Mutating an antibody Fv against an MBL fold metallo-hydrolase

The surface this antibody covers is mostly helical, with acidic side chains beside hydrophobic ones and loops at the rim. It belongs to an MBL fold metallo-hydrolase from Enterobacteriaceae, and the sequence may represent just one domain.

Target: MTKATFTGCQFINNGIGIVASGDVQLEAHDTLFQGNGKAVLIDSGIPEELAPLFKEGVDINKVRQLIEETRHTPEPQPEKIAQKLWKSGLSSWIANGANTVTVATAIIEFVKFLAR

Starting Fv: VH: QVQLQQSGPRLVRPSQTLSLTCAISGDSINTMFQDWSWIRQSPSRGLEWLGRTLYLGSWHNDYAVSVKSRITVNPDTSRNQFTLQLNSVTPEDTALYYCARRDYPFLGGGFDYWGQGTLVTVSS VL: QSALTQPASVSGSPGQSITISCTGTSSNIGYTNRVSWYQQHPDKAPKVLLYDVSKRPSGVSSRFSGSKSGNTASLTISGLQAEDQADYHCSSYAKGRQIVFGGGTKLTVL

Co-folded model of the target and the binder:
Amino acid sequence: MTKATFTGCQFINNGIGIVASGDVQLEAHDTLFQGNGKAVLIDSGIPEELAPLFKEGVDINKVRQLIEETRHTPEPQPEKIAQKLWKSGLSSWIANGANTVTVATAIIEFVKFLAR
Amino acid sequence: QVQLQQSGPRLVRPSQTLSLTCAISGDSINTMFQDWSWIRQSPSRGLEWLGRTLYLGSWHNDYAVSVKSRITVNPDTSRNQFTLQLNSVTPEDTALYYCARRDYPFLGGGFDYWGQGTLVTVSS
Amino acid sequence: QSALTQPASVSGSPGQSITISCTGTSSNIGYTNRVSWYQQHPDKAPKVLLYDVSKRPSGVSSRFSGSKSGNTASLTISGLQAEDQADYHCSSYAKGRQIVFGGGTKLTVL
């Protein structure tokens, strides 16, 4: 459980004011949200489709960040995504029976599914 | 188009292993992001998900906590089918057993195709 | 005991709207939008009506709609018809890569 508290803050003219992922409790007091596309986005957990590829306790934010980076990569290559898994430390959290290329390929296919 | 055809014995003695097979036509079991599940139904428990096998470039299984110590679900790509093994059964395992497909690309995790059901009685 | 709580029965008259609730916890319905609804007629396998809370598969009438608030999902059937008389089950993904079902609701059309 991650807790975040914002007091007296201003989120002005952002696409999304606050992004919170995973198991998070969010509080905002005396905080202004103005001109944002979305004031707050809360997203819990690893996508169900990809969850079996990772061990319990994996860093949810790193996984979601990698997914988001892949969404913004034109023609993503499994080898390059696998390299990001190694560099981020996520490779040690890959479930038994999978490897970095398998996980990278699944992330790429998941991103294609999201574009629909 | 997609059809799930179940087979297996309808009567199993207590302490034995319940084994059921689900044969798939109109789709390939090793299609990525498709979940191949076993679900049972009884008057006392309603619908109960038991477990699944899932292809993500490698095979991944997840099992319901209530049966995790007794269950195995195995894919068989050469026969395009998957099986349920439930060990050490008791009369409380008497139920109508279904296999079902959960298609992530089109239904967001809904079970869109079901087998015809197999009523399994566990009795001595 | 079912992980998700549904009323045991509901009833309505033809043409009316009815709503069936499905209440879980922050570990299932409150955790995910992977919530689905199934219709089951006697002696038949369940048939998916809704997935991802409110999305309808091709071929499912727009009379079926869904919503979610907090730990409760709802199925609404508008313009109730005699053939809607059936059992209705909710389902949700849950933490720990689990899938859970409600206990089912018997809808009677009077």
């Amino acid at each position: 459980m991650t807790k975040a508290t914002f007091t007296g803050c201003q989120f002005i003219n952002n696409g999304i004011g606050i992004v919170a992922s995973g198991d998070v409790q969010l509080e905002a007091h005396d905080t202004l949200f103005q001109g944002n596309g979305k004031a707050v986005l809360i997203d819990s957990g690893i996508p169900e489709e990809l969850a079996p590829l990772f061990k319990e306790g994996v860093d949810i934010n790193k996984v979601r960040q990698l997914i988001e980076e892949t969404r913004h990569t034109p023609e993503p290559q499994p080898e390059k995504i696998a390299q990001k898994l190694w560099k981020s430390g996520l490779s040690s959290w890959i479930a038994n029976g999978a490897n970095t290329v398998t996980v990278a390929t699944a992330i790429i296919e998941f991103v294609k599914f999201l574009a629909r | 188009q997609v059809q799930l055809q179940q087979s297996g014995p309808r009567l199993v003695r207590p302490s034995q292993t319940l084994s059921l097979t689900c044969a798939i036509s109109g789709d390939s079991i090793n299609t990525m992001f498709q979940d191949w599940s076993w679900i049972r139904q009884s008057p006392s428990r309603g619908l109960e998900w038991l477990g699944r096998t899932l292809y993500l470039g490698s095979w991944h299984n997840d099992y319901a906590v209530s049966v995790k110590s007794r269950i195995t679900v195995n894919p068989d790509t050469s026969r395009n089918q998957f099986t349920l093994q439930l060990n050490s059964v008791t009369p409380e395992d008497t139920a109508l057993y279904y296999c079902a497909r959960r298609d992530y690309p089109f239904l967001g995790g809904g079970f869109d195709y079901w087998g015809q059901g197999t009523l399994v009685t566990v009795s001595s | 005991q079912s992980a998700l709580t549904q009323p045991a029965s509901v009833s309505g008259s033809p043409g009316q709207s009815i709503t069936i609730s499905c209440t879980g916890t922050s570990s299932n319905i409150g955790y995910t939008n992977r919530v689905s609804w199934y219709q089951q007629h006697p002696d038949k396998a369940p048939k998916v009506l809704l997935y991802d809370v409110s999305k309808r598969p091709s071929g499912v009438s727009s009379r079926f709609s869904g919503s979610k608030s907090g730990n409760t999902a709802s199925l609404t059937i508008s313009g109730l018809q005699a053939e809607d008389q059936a059992d209705y089950h909710c389902s949700s993904y849950a933490k720990g890569r689990q899938i859970v079902f409600g206990g089912g609701t018997k809808l009677t059309v009077l």

Binder residues are marked HC (heavy chain) or LC (light chain), and unmarked residues are the target's. Numbering is sequential along each chain, not by an antibody scheme. All structures and changes in binding here are computed, not measured. Each trial mutates the template, the best design so far.

1. HC p.Met32Asn replaces a CDR-H1 methionine resting against target Ala106. Compared with the template, the variant's predicted binding is judged worse. It cannot be placed reliably on the target, so contacts offer no explanation, though asparagine may be too short and polar here.

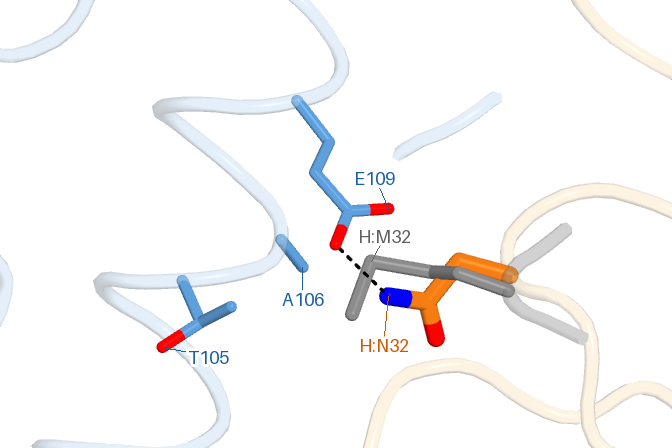
HC p.Met32Asn near target Thr105, Ala106 and Glu109, with the old side chain gray, the new one orange and target residues blue. The close-ups each come from a single predicted structure, whose polar contacts are dashed; the text goes by what most predictions agree on, which may be fewer bonds.

2. HC p.Met32Arg changes the same methionine beside Ala106. The predicted outcome is essentially no change, and methionine stays. Arginine forms a salt bridge with Glu109, while HC Ser58 loses its hydrogen bond to the Gly97 backbone. Gain and loss may cancel.

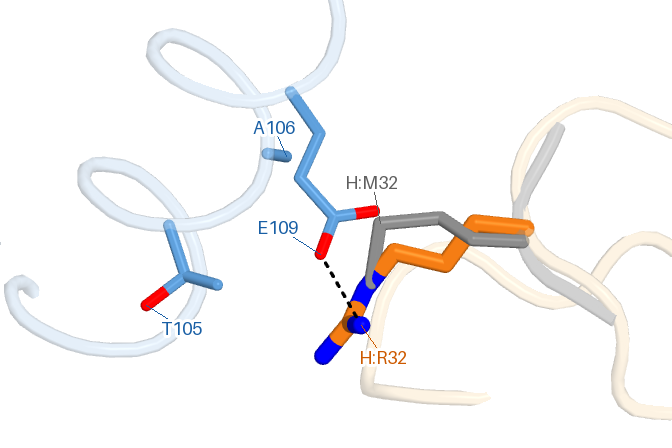
HC p.Met32Arg with target Thr105, Ala106 and Glu109.

3. HC p.Gly57Ser adds a side chain where CDR-H2 only grazes target Thr102. The computed effect is favorable, and the variant becomes the template. Serine meets Thr102 and Thr105, probably filling space along their helix and outweighing the loss of the HC Ser58 bond to Gly97.

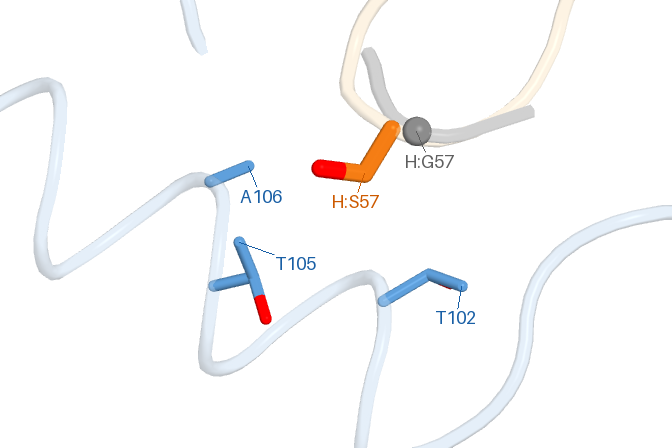
HC p.Gly57Ser with target Thr102, Thr105 and Ala106.

4. HC p.Arg102Trp replaces a CDR-H3 arginine that forms a salt bridge with Glu48. This form is predicted to grip less tightly and is dropped. No dependable binding geometry emerges, but bulky, neutral tryptophan cannot supply the charge pairing, which is a plausible cause.

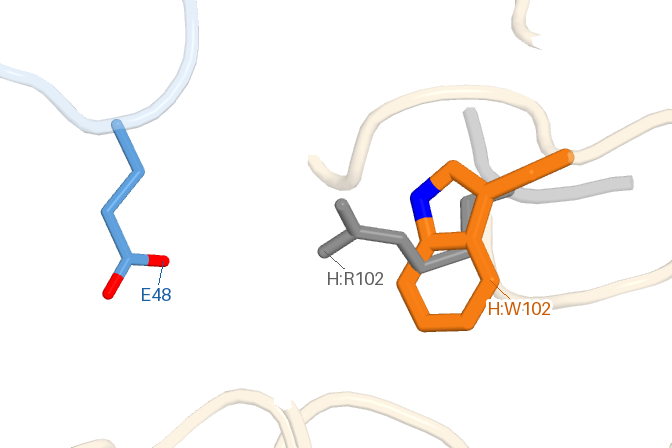
HC p.Arg102Trp with target Glu48.

5. LC p.Tyr93Asn removes a CDR-L3 ring lying against Glu48. The mutation leaves predicted affinity about the same, and tyrosine stays. Asparagine keeps the contact and adds a hydrogen bond to Glu48, perhaps compensating for the ring.

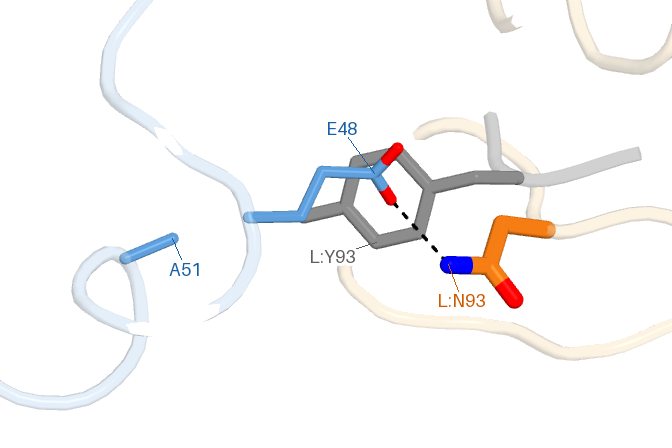
LC p.Tyr93Asn with target Glu48 and Ala51.

6. HC p.Tyr104Leu alters a CDR-H3 contact with Glu49. Modelled binding is judged better, and leucine is kept. It reaches both Glu48 and Glu49, and LC Tyr31 meets Ser44, although HC Phe33 leaves Leu50 and HC His60 loses its hydrogen bond to the Pro52 backbone. Leucine may fit the glutamates' carbon stems better than a ring does.

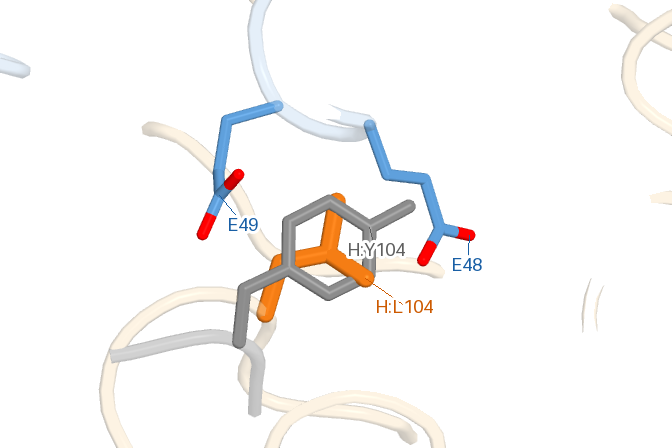
HC p.Tyr104Leu with target Glu48 and Glu49.

7. HC p.Leu56Ile reshapes a CDR-H2 side chain nestled against Pro52 and Leu53. The expected result is no real change, so the template stands. Isoleucine keeps both contacts, and HC Arg52 gains a salt bridge with Glu48. The hydrophobic patch seems to accept either isomer.

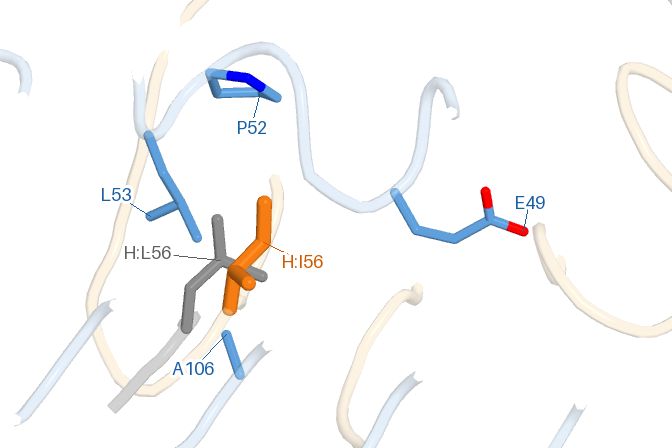
HC p.Leu56Ile with target Pro52 and Leu53.

8. HC p.Leu56Gln comes with LC p.Arg97Phe in CDR-L3. The leucine contacts Pro52 and Leu53, and the arginine Ala51 and Pro52. The computed effect is strongly unfavorable, and both are discarded. The complex has no reliable model. A polar group on a hydrophobic patch could hurt, as could losing positive charge near an acidic surface, but their effects cannot be separated.

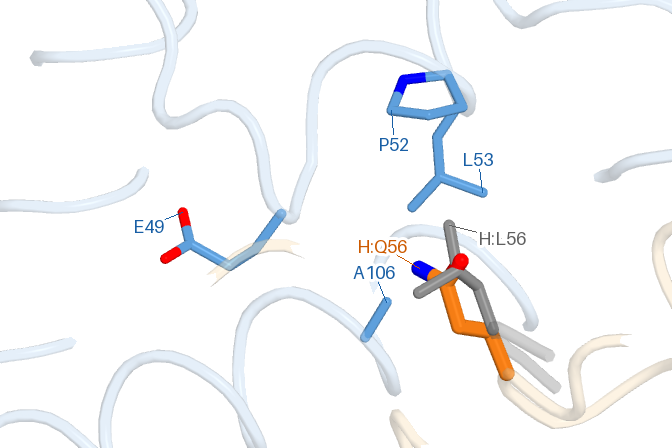
HC p.Leu56Gln with target Pro52 and Leu53.

9. HC p.Leu104His exchanges the leucine lying across Glu48 and Glu49. This form is expected to hold the target less tightly, so leucine stays. Histidine touches both glutamates, and the HC His60 bond to Pro52 returns, so the contacts do not explain the loss. As with tyrosine, a ring may fit less well.

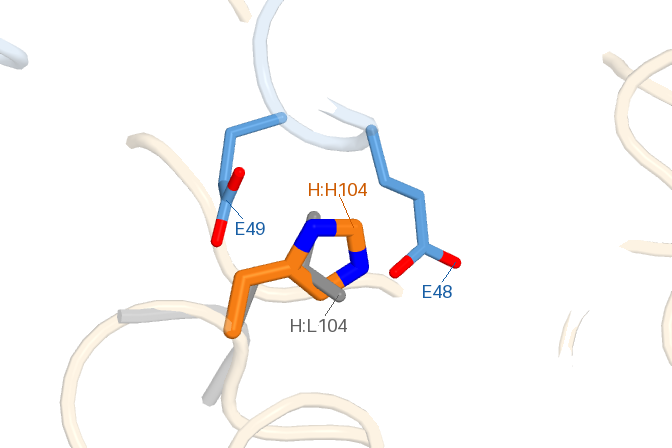
HC p.Leu104His with target Glu48 and Glu49.

10. LC p.Tyr93Asn again replaces the tyrosine against Glu48, now in a template carrying HC Leu104. The mutation compromises predicted affinity and is dropped. Asparagine and LC Thr32 hydrogen-bond to Glu48, but the ring's packing, the HC Arg102 salt bridge and light-chain contacts with Ser44 and Ala51 disappear. The cost of a mutation apparently depends on its neighbors.

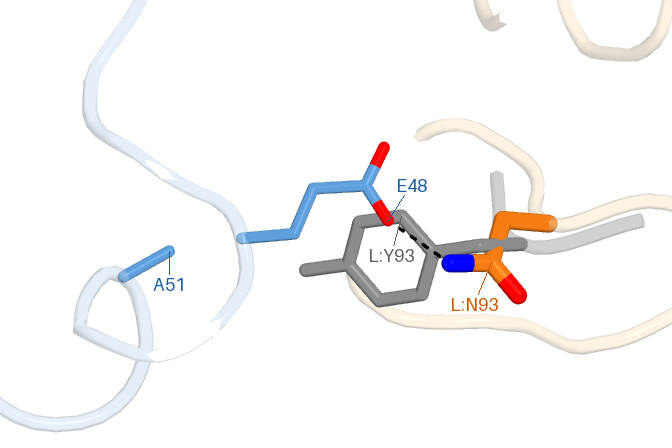
LC p.Tyr93Asn with target Glu48 and Ala51.

11. HC p.Leu56Ile is paired with HC p.Phe106Glu in CDR-H3. The leucine sits on Pro52 and Leu53, while the phenylalanine only brushes Arg116. Predicted binding is judged better, and both enter the template. Isoleucine retains the contacts, glutamate forms a salt bridge with Arg116, and HC Arg52 again pairs with Glu48. Since isoleucine alone is neutral on this template in trial 7, the glutamate probably makes the difference.

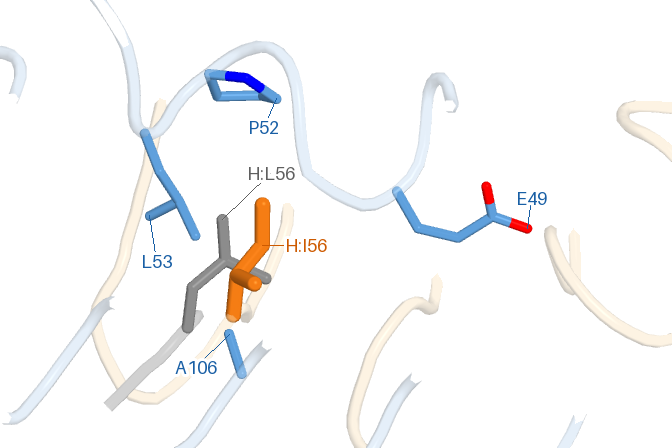
HC p.Leu56Ile with target Pro52 and Leu53.

12. HC p.Arg102Thr puts a small polar residue in place of the arginine paired with Glu48. The modelled outcome is a large loss, and arginine stays. Threonine makes no lasting target contact, and Glu48 also parts from HC Arg52 and HC Leu104. With both large and small neutral replacements faring worse, arginine's charge and reach appear to matter.

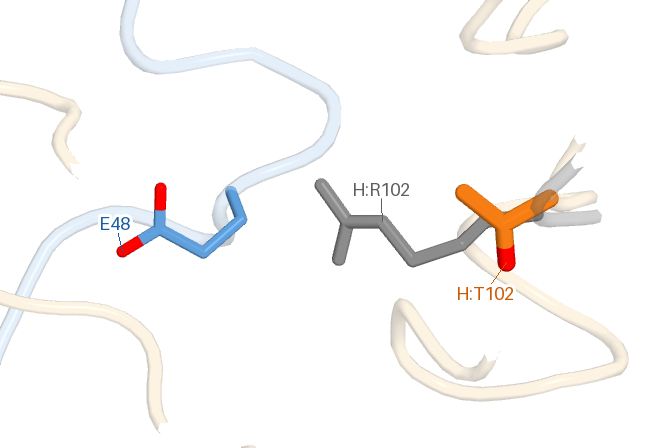
HC p.Arg102Thr with target Glu48.

13. HC p.Ser57Leu, HC p.Ser58Ala and HC p.His60Phe change CDR-H2 together. The first serine contacts target Thr102, the second skims Gly97 and Thr102, and the histidine lies on Pro52 and Leu53. The computed effect is favorable, and all three are kept. Leucine spans Thr102, Thr105 and Ala106, alanine just reaches Gly97, and phenylalanine covers Pro52 and Leu53. Greater hydrophobic burial is a likely reason, though no single mutation can be credited.

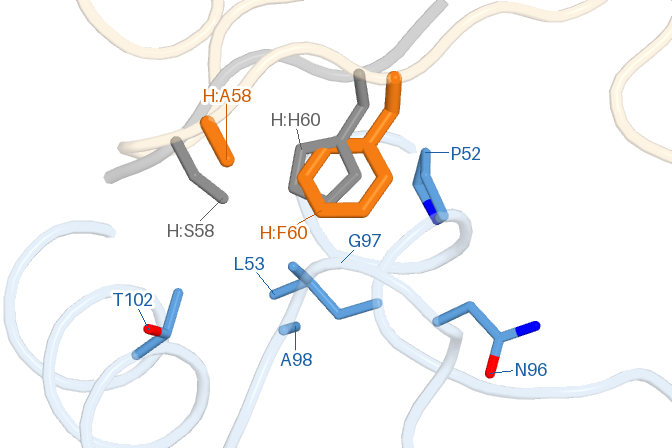
HC p.His60Phe and HC p.Ser58Ala with target Pro52, Leu53, Gly97 and Thr102.

14. LC p.Tyr93Lys puts a positive charge where the tyrosine meets Glu48. This form is predicted to grip less tightly and is set aside. Lysine touches Glu48 without forming a salt bridge, HC Arg52 loses its own bridge, and contacts with Ala106 and Gly45 lapse. An opposite charge alone seems not to substitute for the ring.

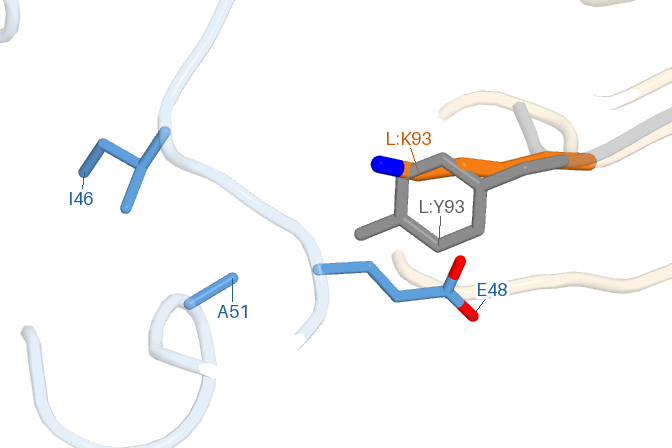
LC p.Tyr93Lys with target Ile46, Glu48 and Ala51.

15. HC p.Leu54Ile changes a CDR-H2 residue in marginal contact with Glu48 and Pro52. The mutation boosts predicted affinity and is retained. Isoleucine itself only grazes Pro52, but HC Phe60 reaches Ala98 and LC Tyr31 gains a backbone-to-backbone hydrogen bond with Ser44. Glu48 loses its bridge to HC Arg52 and its packing against LC Arg34. The benefit is probably indirect, through the way the loops settle.

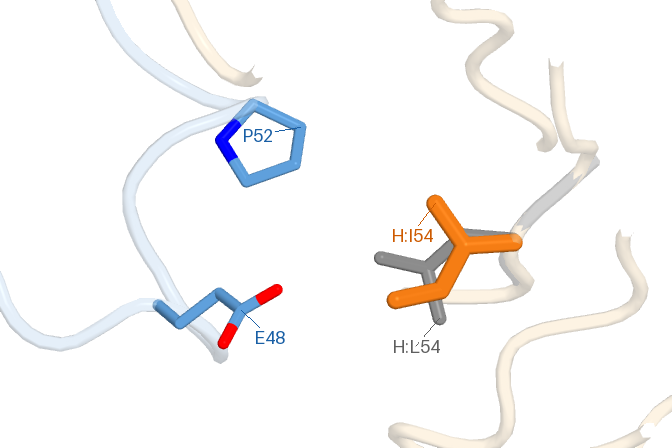
HC p.Leu54Ile with target Glu48 and Pro52.

16. HC p.Phe60Gln and HC p.Leu104His come with LC p.Gly30Leu in CDR-L1. The phenylalanine covers Pro52, Leu53 and Ala98, the leucine contacts Glu48 and Glu49, and the glycine brushes Ser44. Modelled binding is judged far worse, and the template stands. No trustworthy structure shows why. The histidine is already unfavorable in trial 9, and losing the phenyl ring or a flexible glycine could add to the cost.

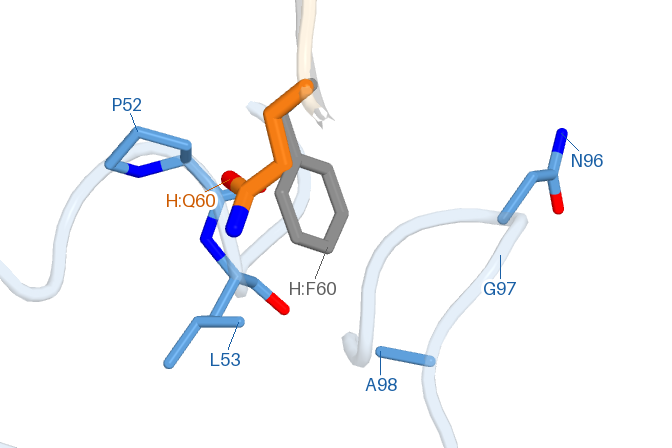
HC p.Phe60Gln, overlaid on the template's pose, with target Pro52, Leu53 and Ala98.

The best design is the template from trial 15, predicted to bind far better than the start, with a confidently modelled interface. Its LC is unchanged, and its HC carries p.Leu54Ile, p.Leu56Ile, p.Gly57Leu, p.Ser58Ala, p.His60Phe, p.Tyr104Leu and p.Phe106Glu.

Final Fv: VH: QVQLQQSGPRLVRPSQTLSLTCAISGDSINTMFQDWSWIRQSPSRGLEWLGRTIYILAWFNDYAVSVKSRITVNPDTSRNQFTLQLNSVTPEDTALYYCARRDLPELGGGFDYWGQGTLVTVSS VL: QSALTQPASVSGSPGQSITISCTGTSSNIGYTNRVSWYQQHPDKAPKVLLYDVSKRPSGVSSRFSGSKSGNTASLTISGLQAEDQADYHCSSYAKGRQIVFGGGTKLTVL

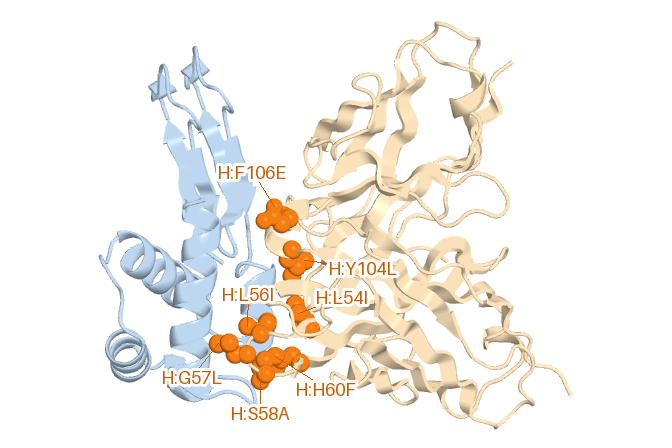
The final complex, with the target pale blue, the binder pale orange and side chains that differ from the start as orange spheres.

At the target's Glu48 and Glu49, the predictions favor well-placed positive charge supported by packing. HC Arg102 and LC Arg34 supply the salt bridges, flanked by aliphatic HC Leu104 and aromatic LC Tyr93. At Pro52 and Leu53 they favor hydrophobic cover from HC Ile56 and HC Phe60, with LC Arg97 alongside pairing with Glu56. The helix from Thr102 to Phe113 takes nonpolar partners in HC Leu57, HC Met32, HC Phe33 and HC Pro105, though the last two are untested.

At the edges, the predictions prefer HC Ile54 and probably HC Glu106, although the latter's bridge to Arg116 is not among the final contacts. They argue against neutral replacements for HC Arg102, asparagine at HC 32, tyrosine or histidine at HC 104, and lysine or asparagine at LC 93. Glutamine over Pro52 and Leu53 is also suspect, though it is tested only alongside other mutations.